Antibody Fv variants against a Bacillus cytoplasmic protein

The starting design is an antibody Fv that sits against helices and loops of a cytoplasmic protein from Bacillus, possibly a single domain of it. All structures and outcomes here are computational predictions, not experimental measurements.

Starting design: VH: QVQLVQSGAEVKKPGASVKVSCKASGYTFTDWIIHWVRQAPGQGLEWMGWIIIIYGMANYAQKVQGRVTMTADTSTSTAYMDLRSLRSDDTAVYYCARTKREEGEHVWGQGTTVTVSS VL: DIVMTQTPLSLSVTPGQPASISCKSSQSLLNYQGISVLYWYLQKPGQPPQLLIYEASNRASGVPDRFSGSGSGTDFTLKISRVEAEDVGIYYCMQNRPWSVTFGQGTKVEIK

Target: MNLVNFEVLKNYESPSVYFCEHTMKHSCLIAIPSWNWSFLIDYTIDFKDEKPMLMKALEKYVSYDLVENVADAFYDYVFSKFN

This is the structural model for those sequences.
Amino acid sequence: MNLVNFEVLKNYESPSVYFCEHTMKHSCLIAIPSWNWSFLIDYTIDFKDEKPMLMKALEKYVSYDLVENVADAFYDYVFSKFN
Amino acid sequence: QVQLVQSGAEVKKPGASVKVSCKASGYTFTDWIIHWVRQAPGQGLEWMGWIIIIYGMANYAQKVQGRVTMTADTSTSTAYMDLRSLRSDDTAVYYCARTKREEGEHVWGQGTTVTVSS
Amino acid sequence: DIVMTQTPLSLSVTPGQPASISCKSSQSLLNYQGISVLYWYLQKPGQPPQLLIYEASNRASGVPDRFSGSGSGTDFTLKISRVEAEDVGIYYCMQNRPWSVTFGQGTKVEIK
Repeated sequence: MNLVNFEVLKNYESPSVYFCEHTMKHSCLIAIPSWNWSFLIDYTIDFKDEKPMLMKALEKYVSYDLVENVADAFYDYVFSKFN
Repeated sequence: QVQLVQSGAEVKKPGASVKVSCKASGYTFTDWIIHWVRQAPGQGLEWMGWIIIIYGMANYAQKVQGRVTMTADTSTSTAYMDLRSLRSDDTAVYYCARTKREEGEHVWGQGTTVTVSS
Repeated sequence: DIVMTQTPLSLSVTPGQPASISCKSSQSLLNYQGISVLYWYLQKPGQPPQLLIYEASNRASGVPDRFSGSGSGTDFTLKISRVEAEDVGIYYCMQNRPWSVTFGQGTKVEIK
């Protein structure tokens, strides 16, 4: 389980974001405990199809103008460990 | 020693398919992404996509979306790129590559020439 | 997609003179850690590309110190302090954000 702080969330009190890889289920859990929020990244879904689902899950927590940037930052972290 | 060794040259007719292999050695194959890059004669480098080996999940460049499939066989440490409905402008050298963002050790295969001619 | 624009597309250089290549991206290349995921490759005739610079400014192993990279975010430069005959080839910048990889058009470097 990895704790990450995101610059894009600095104006939302810089919440702790946790990433938990679940290799056997081909997935990664994203959790923000201060928001009571989580989202399960499913590696079997094409990211172009999954990204709108993540954006919809975030839309109540960040402004409309930032939601895509936040989603992109989360995916940037998740996939950077393979590069 | 990290190595990527690709299959040999191919000559194909328009409408056919080609499957290029890329055999990896000297590292833990499932820990990495493999990229596929092509280069038409006298042209620049064109990224085609990548595959996350452990999950078999691929992401394709928009220009080739729908015509390309990238797969891996972890038992033989071999990645594959299958390009379908070939056209003459698919004539190129096809490379596989393993890159490492934080280190200066990027490894490219030797290239596979695919010629599409009628 | 992130568009990578190289200038110039061709350079003809007297041996021993400096060369400079610019690469500009249509979007920031800073990752979640603030690192620019920008790479420079040299492709010599008949060979696969070889890495020169990773993460904008770090020389790859075995690359001579006459090669240097600089820049951050969207504007990047590769410099060769003294061009040698073995430096002839096509130089590419490449961005490596996880979603897609794009290359610049290439800069052909020749000795005149």

Numbering runs sequentially along each chain and follows no antibody scheme. Heavy-chain I33, I52, Y55, M57 and N59 cover an aromatic patch made of target Y43, F47, F79 and F82, while heavy-chain R101 rests on the last target residue, N83. Light-chain Y32, P98 and W99 lie along the target helix bearing Y75, D76 and Y77.

1. The model says heavy-chain R101S with light-chain Y32N weakens the interface. The arginine lies against target N83, and the tyrosine spans target V4, F6, D76 and Y77. Both replacements are smaller and probably cover less surface, but the mutant cannot be placed reliably, so its contacts are unknown. The starting design remains the running best.

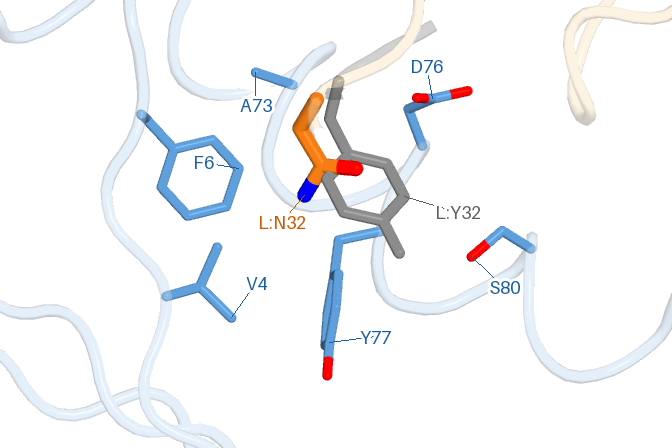
Light-chain Y32N near target F6, D76 and Y77, with the old side chain gray, the new one orange and target residues blue. The close-ups each come from a single predicted structure, whose polar contacts are dashed; the discussion ignores those that don't recur across predictions.

2. Predicted binding after heavy-chain I54R and Y55F: about unchanged. F55 lacks the hydroxyl that hydrogen-bonds to target E21, but its ring still meets target H26, Y43 and F82. Heavy-chain position 54 only grazes the target with either side chain. The bond to E21 thus seems dispensable, and neither mutation is kept.

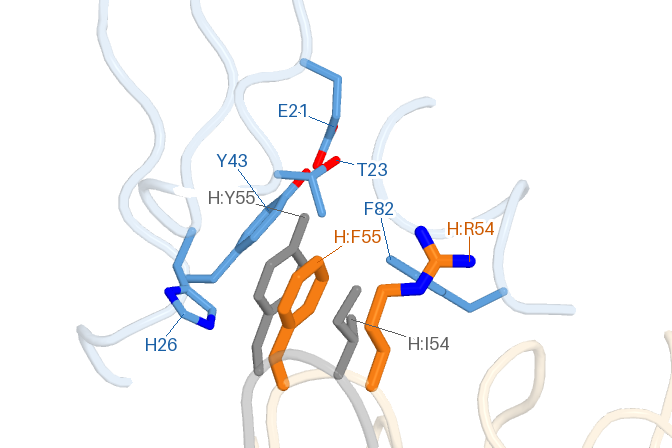
Heavy-chain I54R and Y55F with target E21, T23, H26, Y43 and F82.

3. Heavy-chain M57R with light-chain W99D vs. the running best: predicted weaker. The methionine contacts target Y43, D46, F47 and F79, and the tryptophan contacts target F47 and Y75. Replacing both with charged groups plausibly costs hydrophobic packing, though no dependable bound structure emerges to show it. Both mutations are dropped.

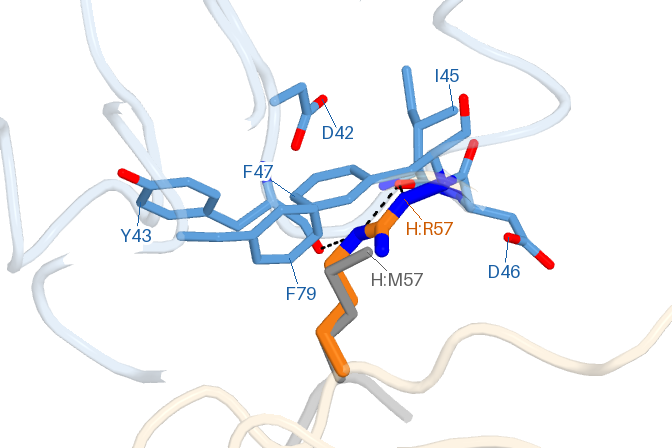
Heavy-chain M57R beside target Y43, D46, F47 and F79.

4. The model says heavy-chain I52L greatly strengthens the interface. Leucine keeps the contacts with target F79 and F82 and adds target Y43. Nearby, heavy-chain W32 gains target F82 as heavy-chain Y55 loses it, and target N83 picks up packing from heavy-chain I33 and a hydrogen bond from heavy-chain H35. Moving the side-chain branch one carbon outward apparently improves the fit among the rings and lets CDR-H1 settle closer. This mutant becomes the running best.

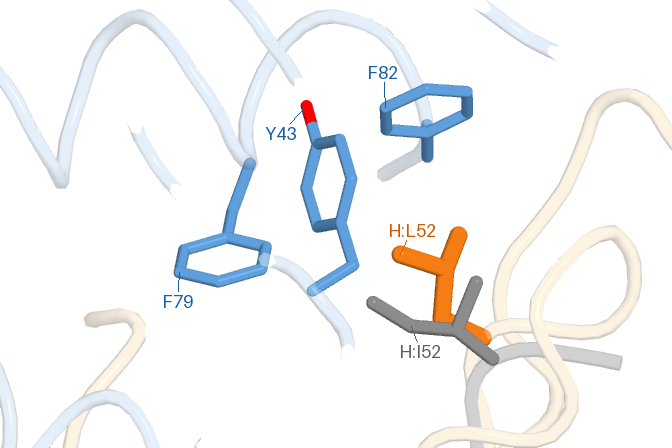
Heavy-chain I52L among target Y43, F79 and F82.

5. Predicted binding after heavy-chain T99L and R101N: improved. L99 gives up the threonine's hydrogen bond to target N83 and only brushes that residue, while N101 keeps the arginine's packing and backbone hydrogen bond there. The salt bridge to target D76 passes from heavy-chain R101 to light-chain R97, so the acid still has a partner. The contacts do not show which mutation brings the gain, and both are carried forward.

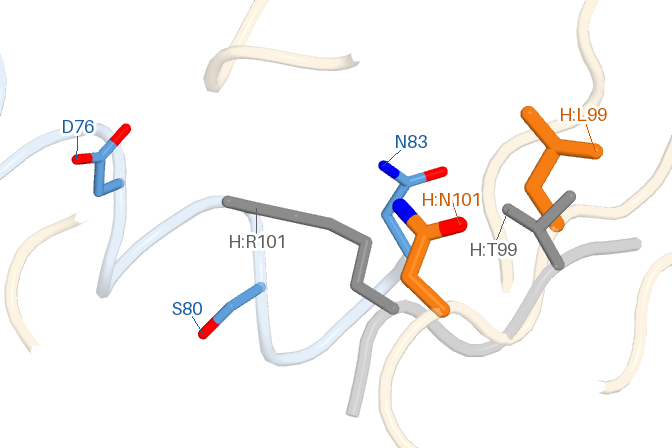
Heavy-chain T99L and R101N near target D76, S80 and N83.

6. Heavy-chain Y55M with light-chain P98Y vs. the running best: weaker in the model. M55 keeps target H26 and Y43 and trades target E21 and T23 for T44. Y98 keeps target D76 and F79 and adds a hydrogen bond to target D72. Heavy-chain M57, however, slips off target F47, which may outweigh the additions. The pair is set aside.

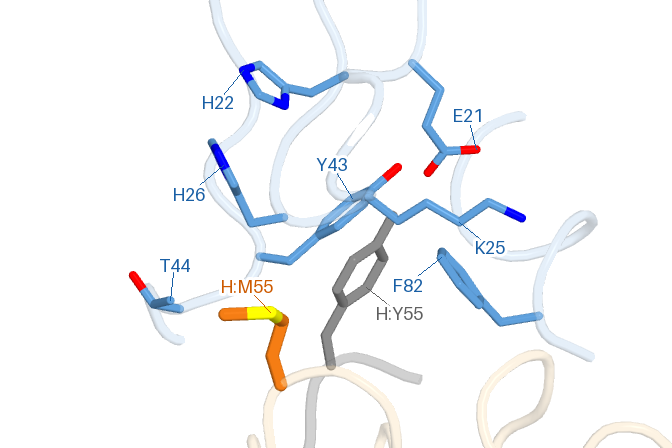
Heavy-chain Y55M with target E21, H26, Y43 and T44.

7. The model says heavy-chain I33M with N59D weakens the interface. M33 retains the backbone hydrogen bond to target F82 but exchanges target N83 for F79. D59 turns a hydrogen bond with target K48 into a salt bridge. Light-chain N96 loses its bond to target N83, although the light-chain P98 backbone gains one. Disturbance around that terminal residue may be the cost, and the running best stands.

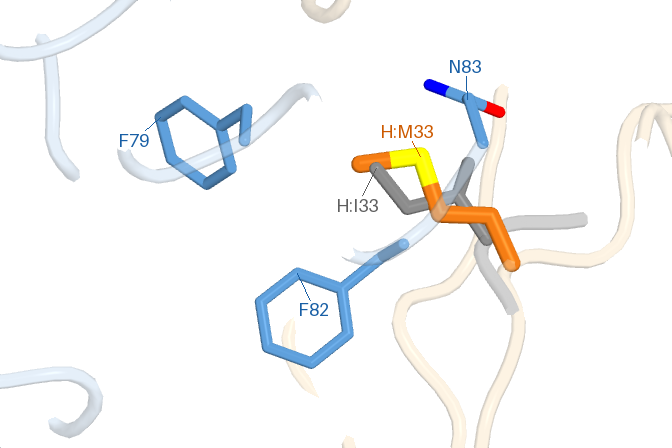
Heavy-chain I33M beside target F79, F82 and N83.

8. Computed binding after heavy-chain N101H: essentially unchanged. Histidine preserves the packing and backbone hydrogen bond at target N83, adds another hydrogen bond to it and reaches target S80. These extras bring no clear benefit, suggesting that the contacts both residues share are enough. Asparagine stays.

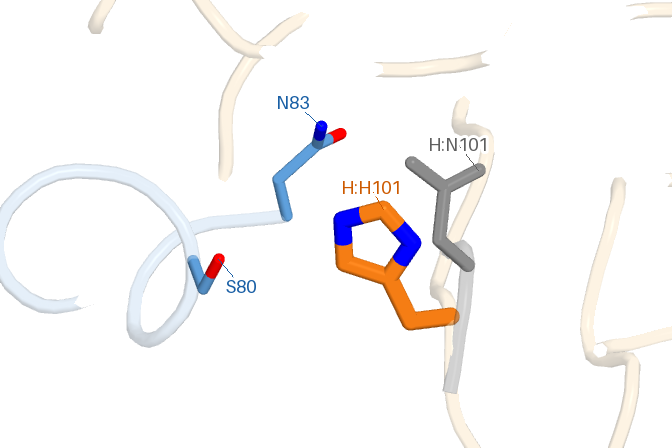
Heavy-chain N101H with target S80 and N83.

9. Heavy-chain Y55L with M57L vs. the running best: predicted much weaker. L55 holds target H26 and Y43 but loses E21 and T23. Where methionine lies across target Y43, F47 and F79, L57 merely skims Y43 and F79. Heavy-chain W50 also loses target F47, and heavy-chain L52 loses target Y43. Branched leucine may lack methionine's reach into this patch, though neither mutation is tested alone. Neither is kept.

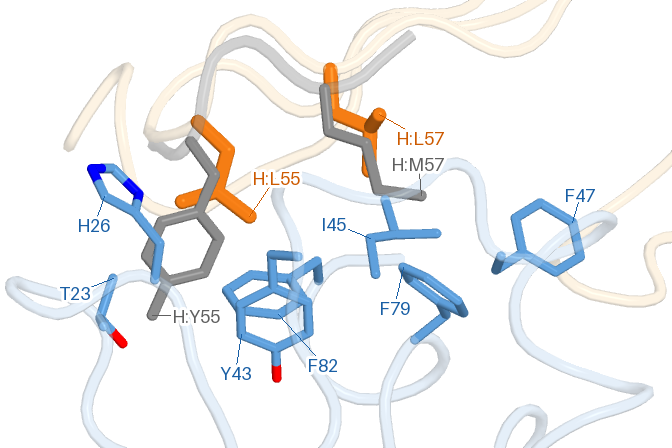
Heavy-chain Y55L and M57L near target H26, Y43, F47 and F79.

10. The model says heavy-chain W50H with Y55F weakens the interface. Tryptophan bridges target F47 and F79, whereas the smaller, more polar histidine makes no lasting contact. F55 keeps target H26 and Y43 but loses E21 and T23. Since Y55F is tolerated in mutant 2, on a different background, W50H is the likelier cause. The running best is unchanged.

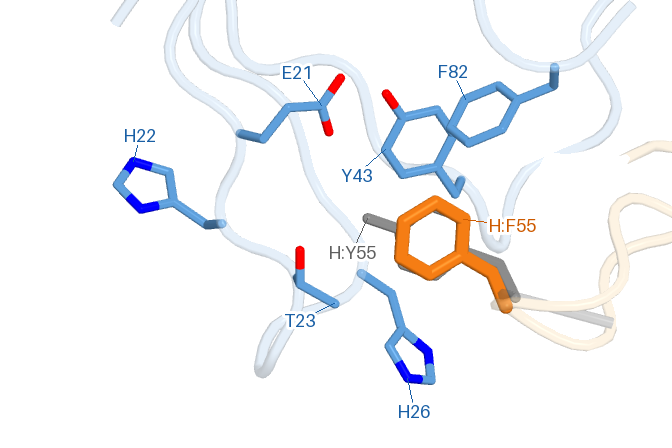
Heavy-chain Y55F with target E21, T23, H26 and Y43.

11. Expected binding after heavy-chain Y55F and M57R: reduced. F55 retains the tyrosine's packing, without the bond to target E21. R57 leaves target Y43, F47 and F79 and lies against target T44 instead. Together with mutants 3 and 9, this suggests that the patch prefers a flexible, nonpolar side chain at heavy-chain position 57. Both mutations are discarded.

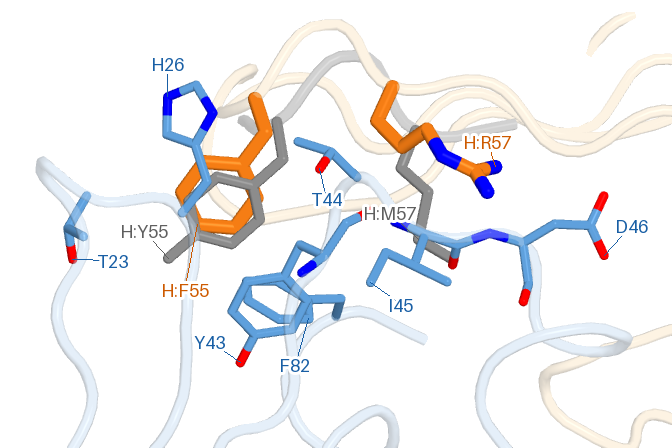
Heavy-chain Y55F and M57R near target H26, Y43, T44 and D46.

12. Light-chain Y32F with N96F vs. the running best: computed to be weaker. F32 reproduces the tyrosine's contacts, including the backbone hydrogen bond to target D76. F96 touches target N83 but cannot replace the asparagine's hydrogen bond, and heavy-chain W32 loses target F82. The missing polar partner for N83 is a plausible explanation, and the pair is not adopted.

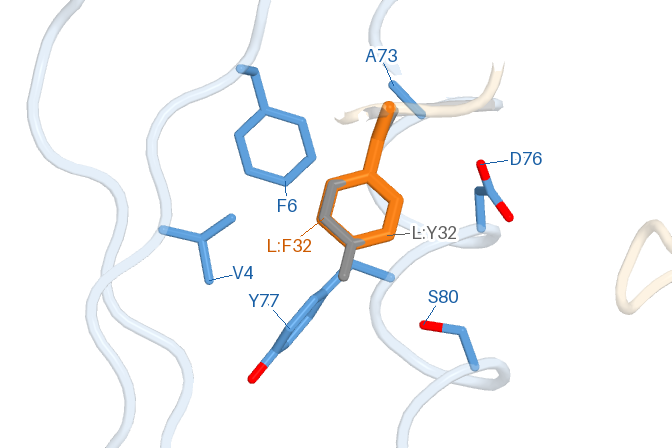
Light-chain Y32F against target V4, F6, A73, D76 and Y77.

13. The model says heavy-chain Y55G with light-chain W99K strengthens the interface. Glycine surrenders the bond to target E21 and most of the tyrosine's packing, but heavy-chain I54 now rests on target H26 and F82, and heavy-chain M57 forms a backbone-to-backbone hydrogen bond with target Y43. Glycine's small size and flexibility may let the loop draw closer. K99 keeps contact with target F47 and adds a salt bridge to target D72. Either mutation could supply the gain, and both enter the running best.

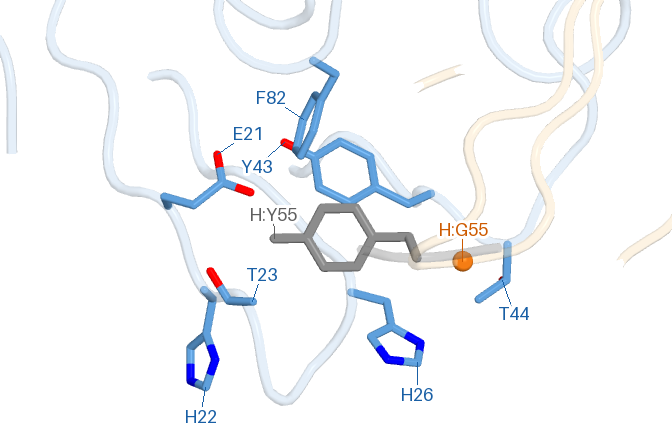
Heavy-chain Y55G with target E21, H26, Y43 and F82.

14. Predicted binding after heavy-chain W32I and G55F: sharply reduced. Tryptophan covers target F82 and N83, while I32 hardly reaches F82. F55 puts a ring back on target T23, H26 and Y43, but heavy-chain I54 loses target H26 and F82, and heavy-chain L52 loses target Y43. The ring may displace its neighbors just as CDR-H1 loses coverage. Neither mutation is retained.

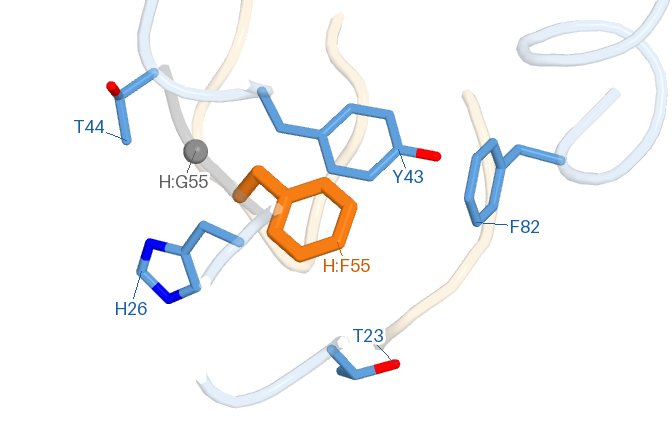
Heavy-chain G55F beside target T23, H26, Y43 and F82.

15. Heavy-chain D31V with N59Q vs. the running best: far weaker in the model. V31, like the aspartate, only grazes target K81 and F82, and Q59 still lies on target F47. Elsewhere, heavy-chain L52 loses target F79, heavy-chain N101 loses its hydrogen bond to target N83, and light-chain K99 approaches the like-charged target K51. The mutated residues' own contacts do not explain so large a drop. The running best stands.

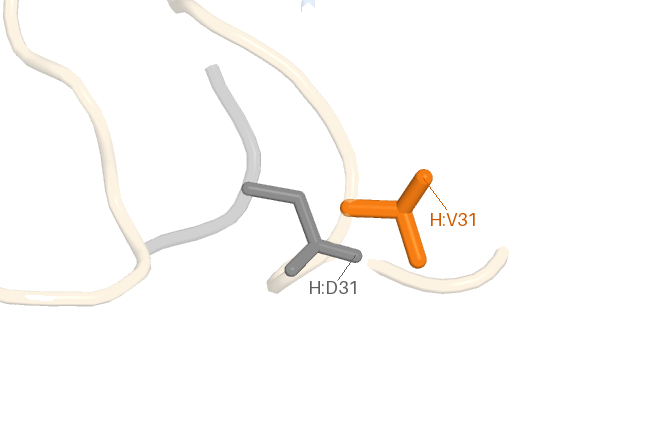
Heavy-chain D31V, with no target residue near enough to be drawn.

16. The model says heavy-chain N101S with light-chain N96S weakens the interface. Both asparagines hydrogen-bond to target N83, but S101 scarcely meets it and S96 has no stable target contact. Heavy-chain I33 and H35 also let go of N83. Serine appears too short to sustain this network, so the asparagines stay.

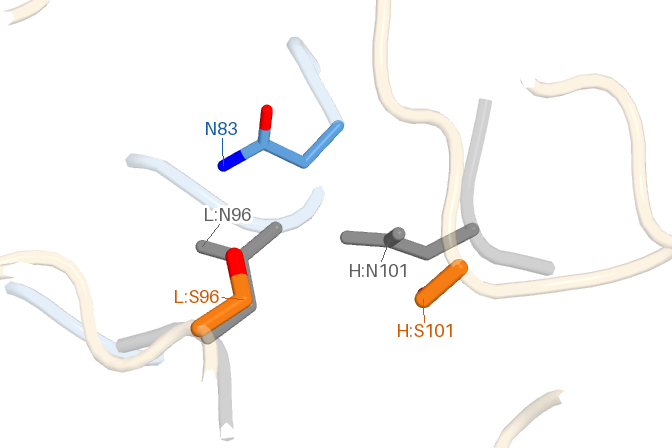
Heavy-chain N101S and light-chain N96S around target N83.

17. Modeled binding after heavy-chain W50Y and L99N: greatly reduced. Y50 keeps target F79 but loses F47, while N99, like the leucine, makes only glancing contact. Heavy-chain M57 loses its packing and backbone bond with target Y43, and heavy-chain A58 loses its backbone bond to target D46. As in mutant 10, a smaller ring may fail to span both phenylalanines, although L99N could contribute too. Both are dropped.

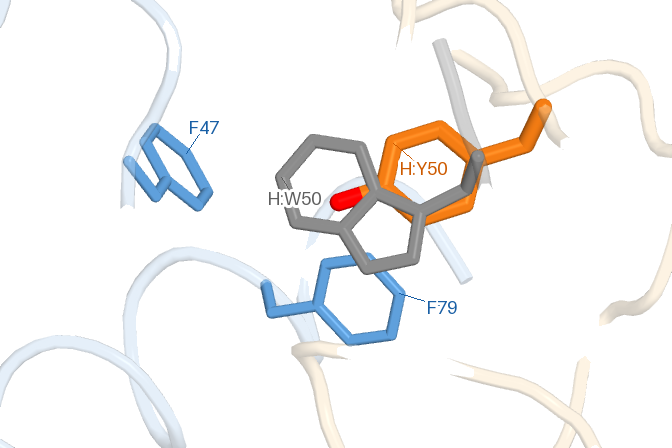
Heavy-chain W50Y with target F47 and F79.

The best design overall is mutant 13, which carries heavy-chain I52L, Y55G, T99L and R101N plus light-chain W99K. It is predicted to bind far better than the starting design, and its interface is modeled with confidence.

Final design: VH: QVQLVQSGAEVKKPGASVKVSCKASGYTFTDWIIHWVRQAPGQGLEWMGWILIIGGMANYAQKVQGRVTMTADTSTSTAYMDLRSLRSDDTAVYYCARLKNEEGEHVWGQGTTVTVSS VL: DIVMTQTPLSLSVTPGQPASISCKSSQSLLNYQGISVLYWYLQKPGQPPQLLIYEASNRASGVPDRFSGSGSGTDFTLKISRVEAEDVGIYYCMQNRPKSVTFGQGTKVEIK

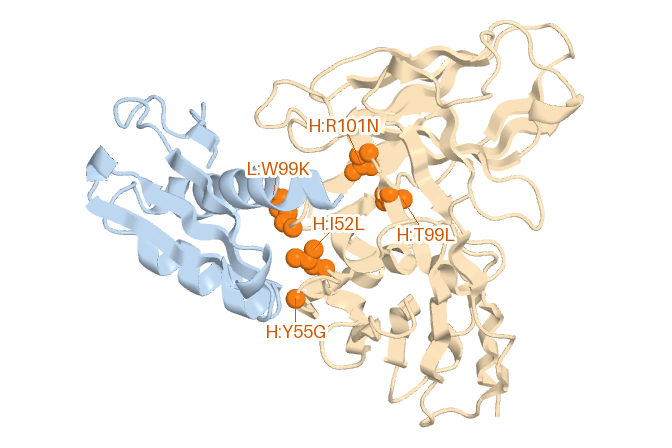
The final complex, with the target pale blue, the binder pale orange and side chains that differ from the start as orange spheres.

The predictions favor a closely fitted nonpolar surface over target Y43, F47, F79 and F82. On the heavy chain, that means a broad tryptophan at 50, leucine at 52 and flexible methionine at 57, with I52L the only gain traced to a single mutation. Glycine at heavy-chain 55 is favored together with lysine at light-chain 99, a pairing that adds a backbone bond to target Y43 and a salt bridge to target D72.

At the end of the target chain, the models favor heavy-chain W32 and I33 packing against F82 and N83, with heavy-chain H35, heavy-chain N101 and light-chain N96 hydrogen-bonding to N83. Histidine serves about equally well at heavy-chain 101. Along the adjoining helix, light-chain Y32 and P98 supply packing, and light-chain R97 pairs with target D76.

The changes to avoid are inferred from paired mutations: smaller rings at heavy-chain 50, arginine or leucine at heavy-chain 57, a ring restored at heavy-chain 55 alongside a smaller residue at heavy-chain 32, and replacements at heavy-chain 101 or light-chain 96 that lose their hold on target N83. In these predictions, an added polar contact tends not to help when the aromatic packing or the network around N83 is disturbed.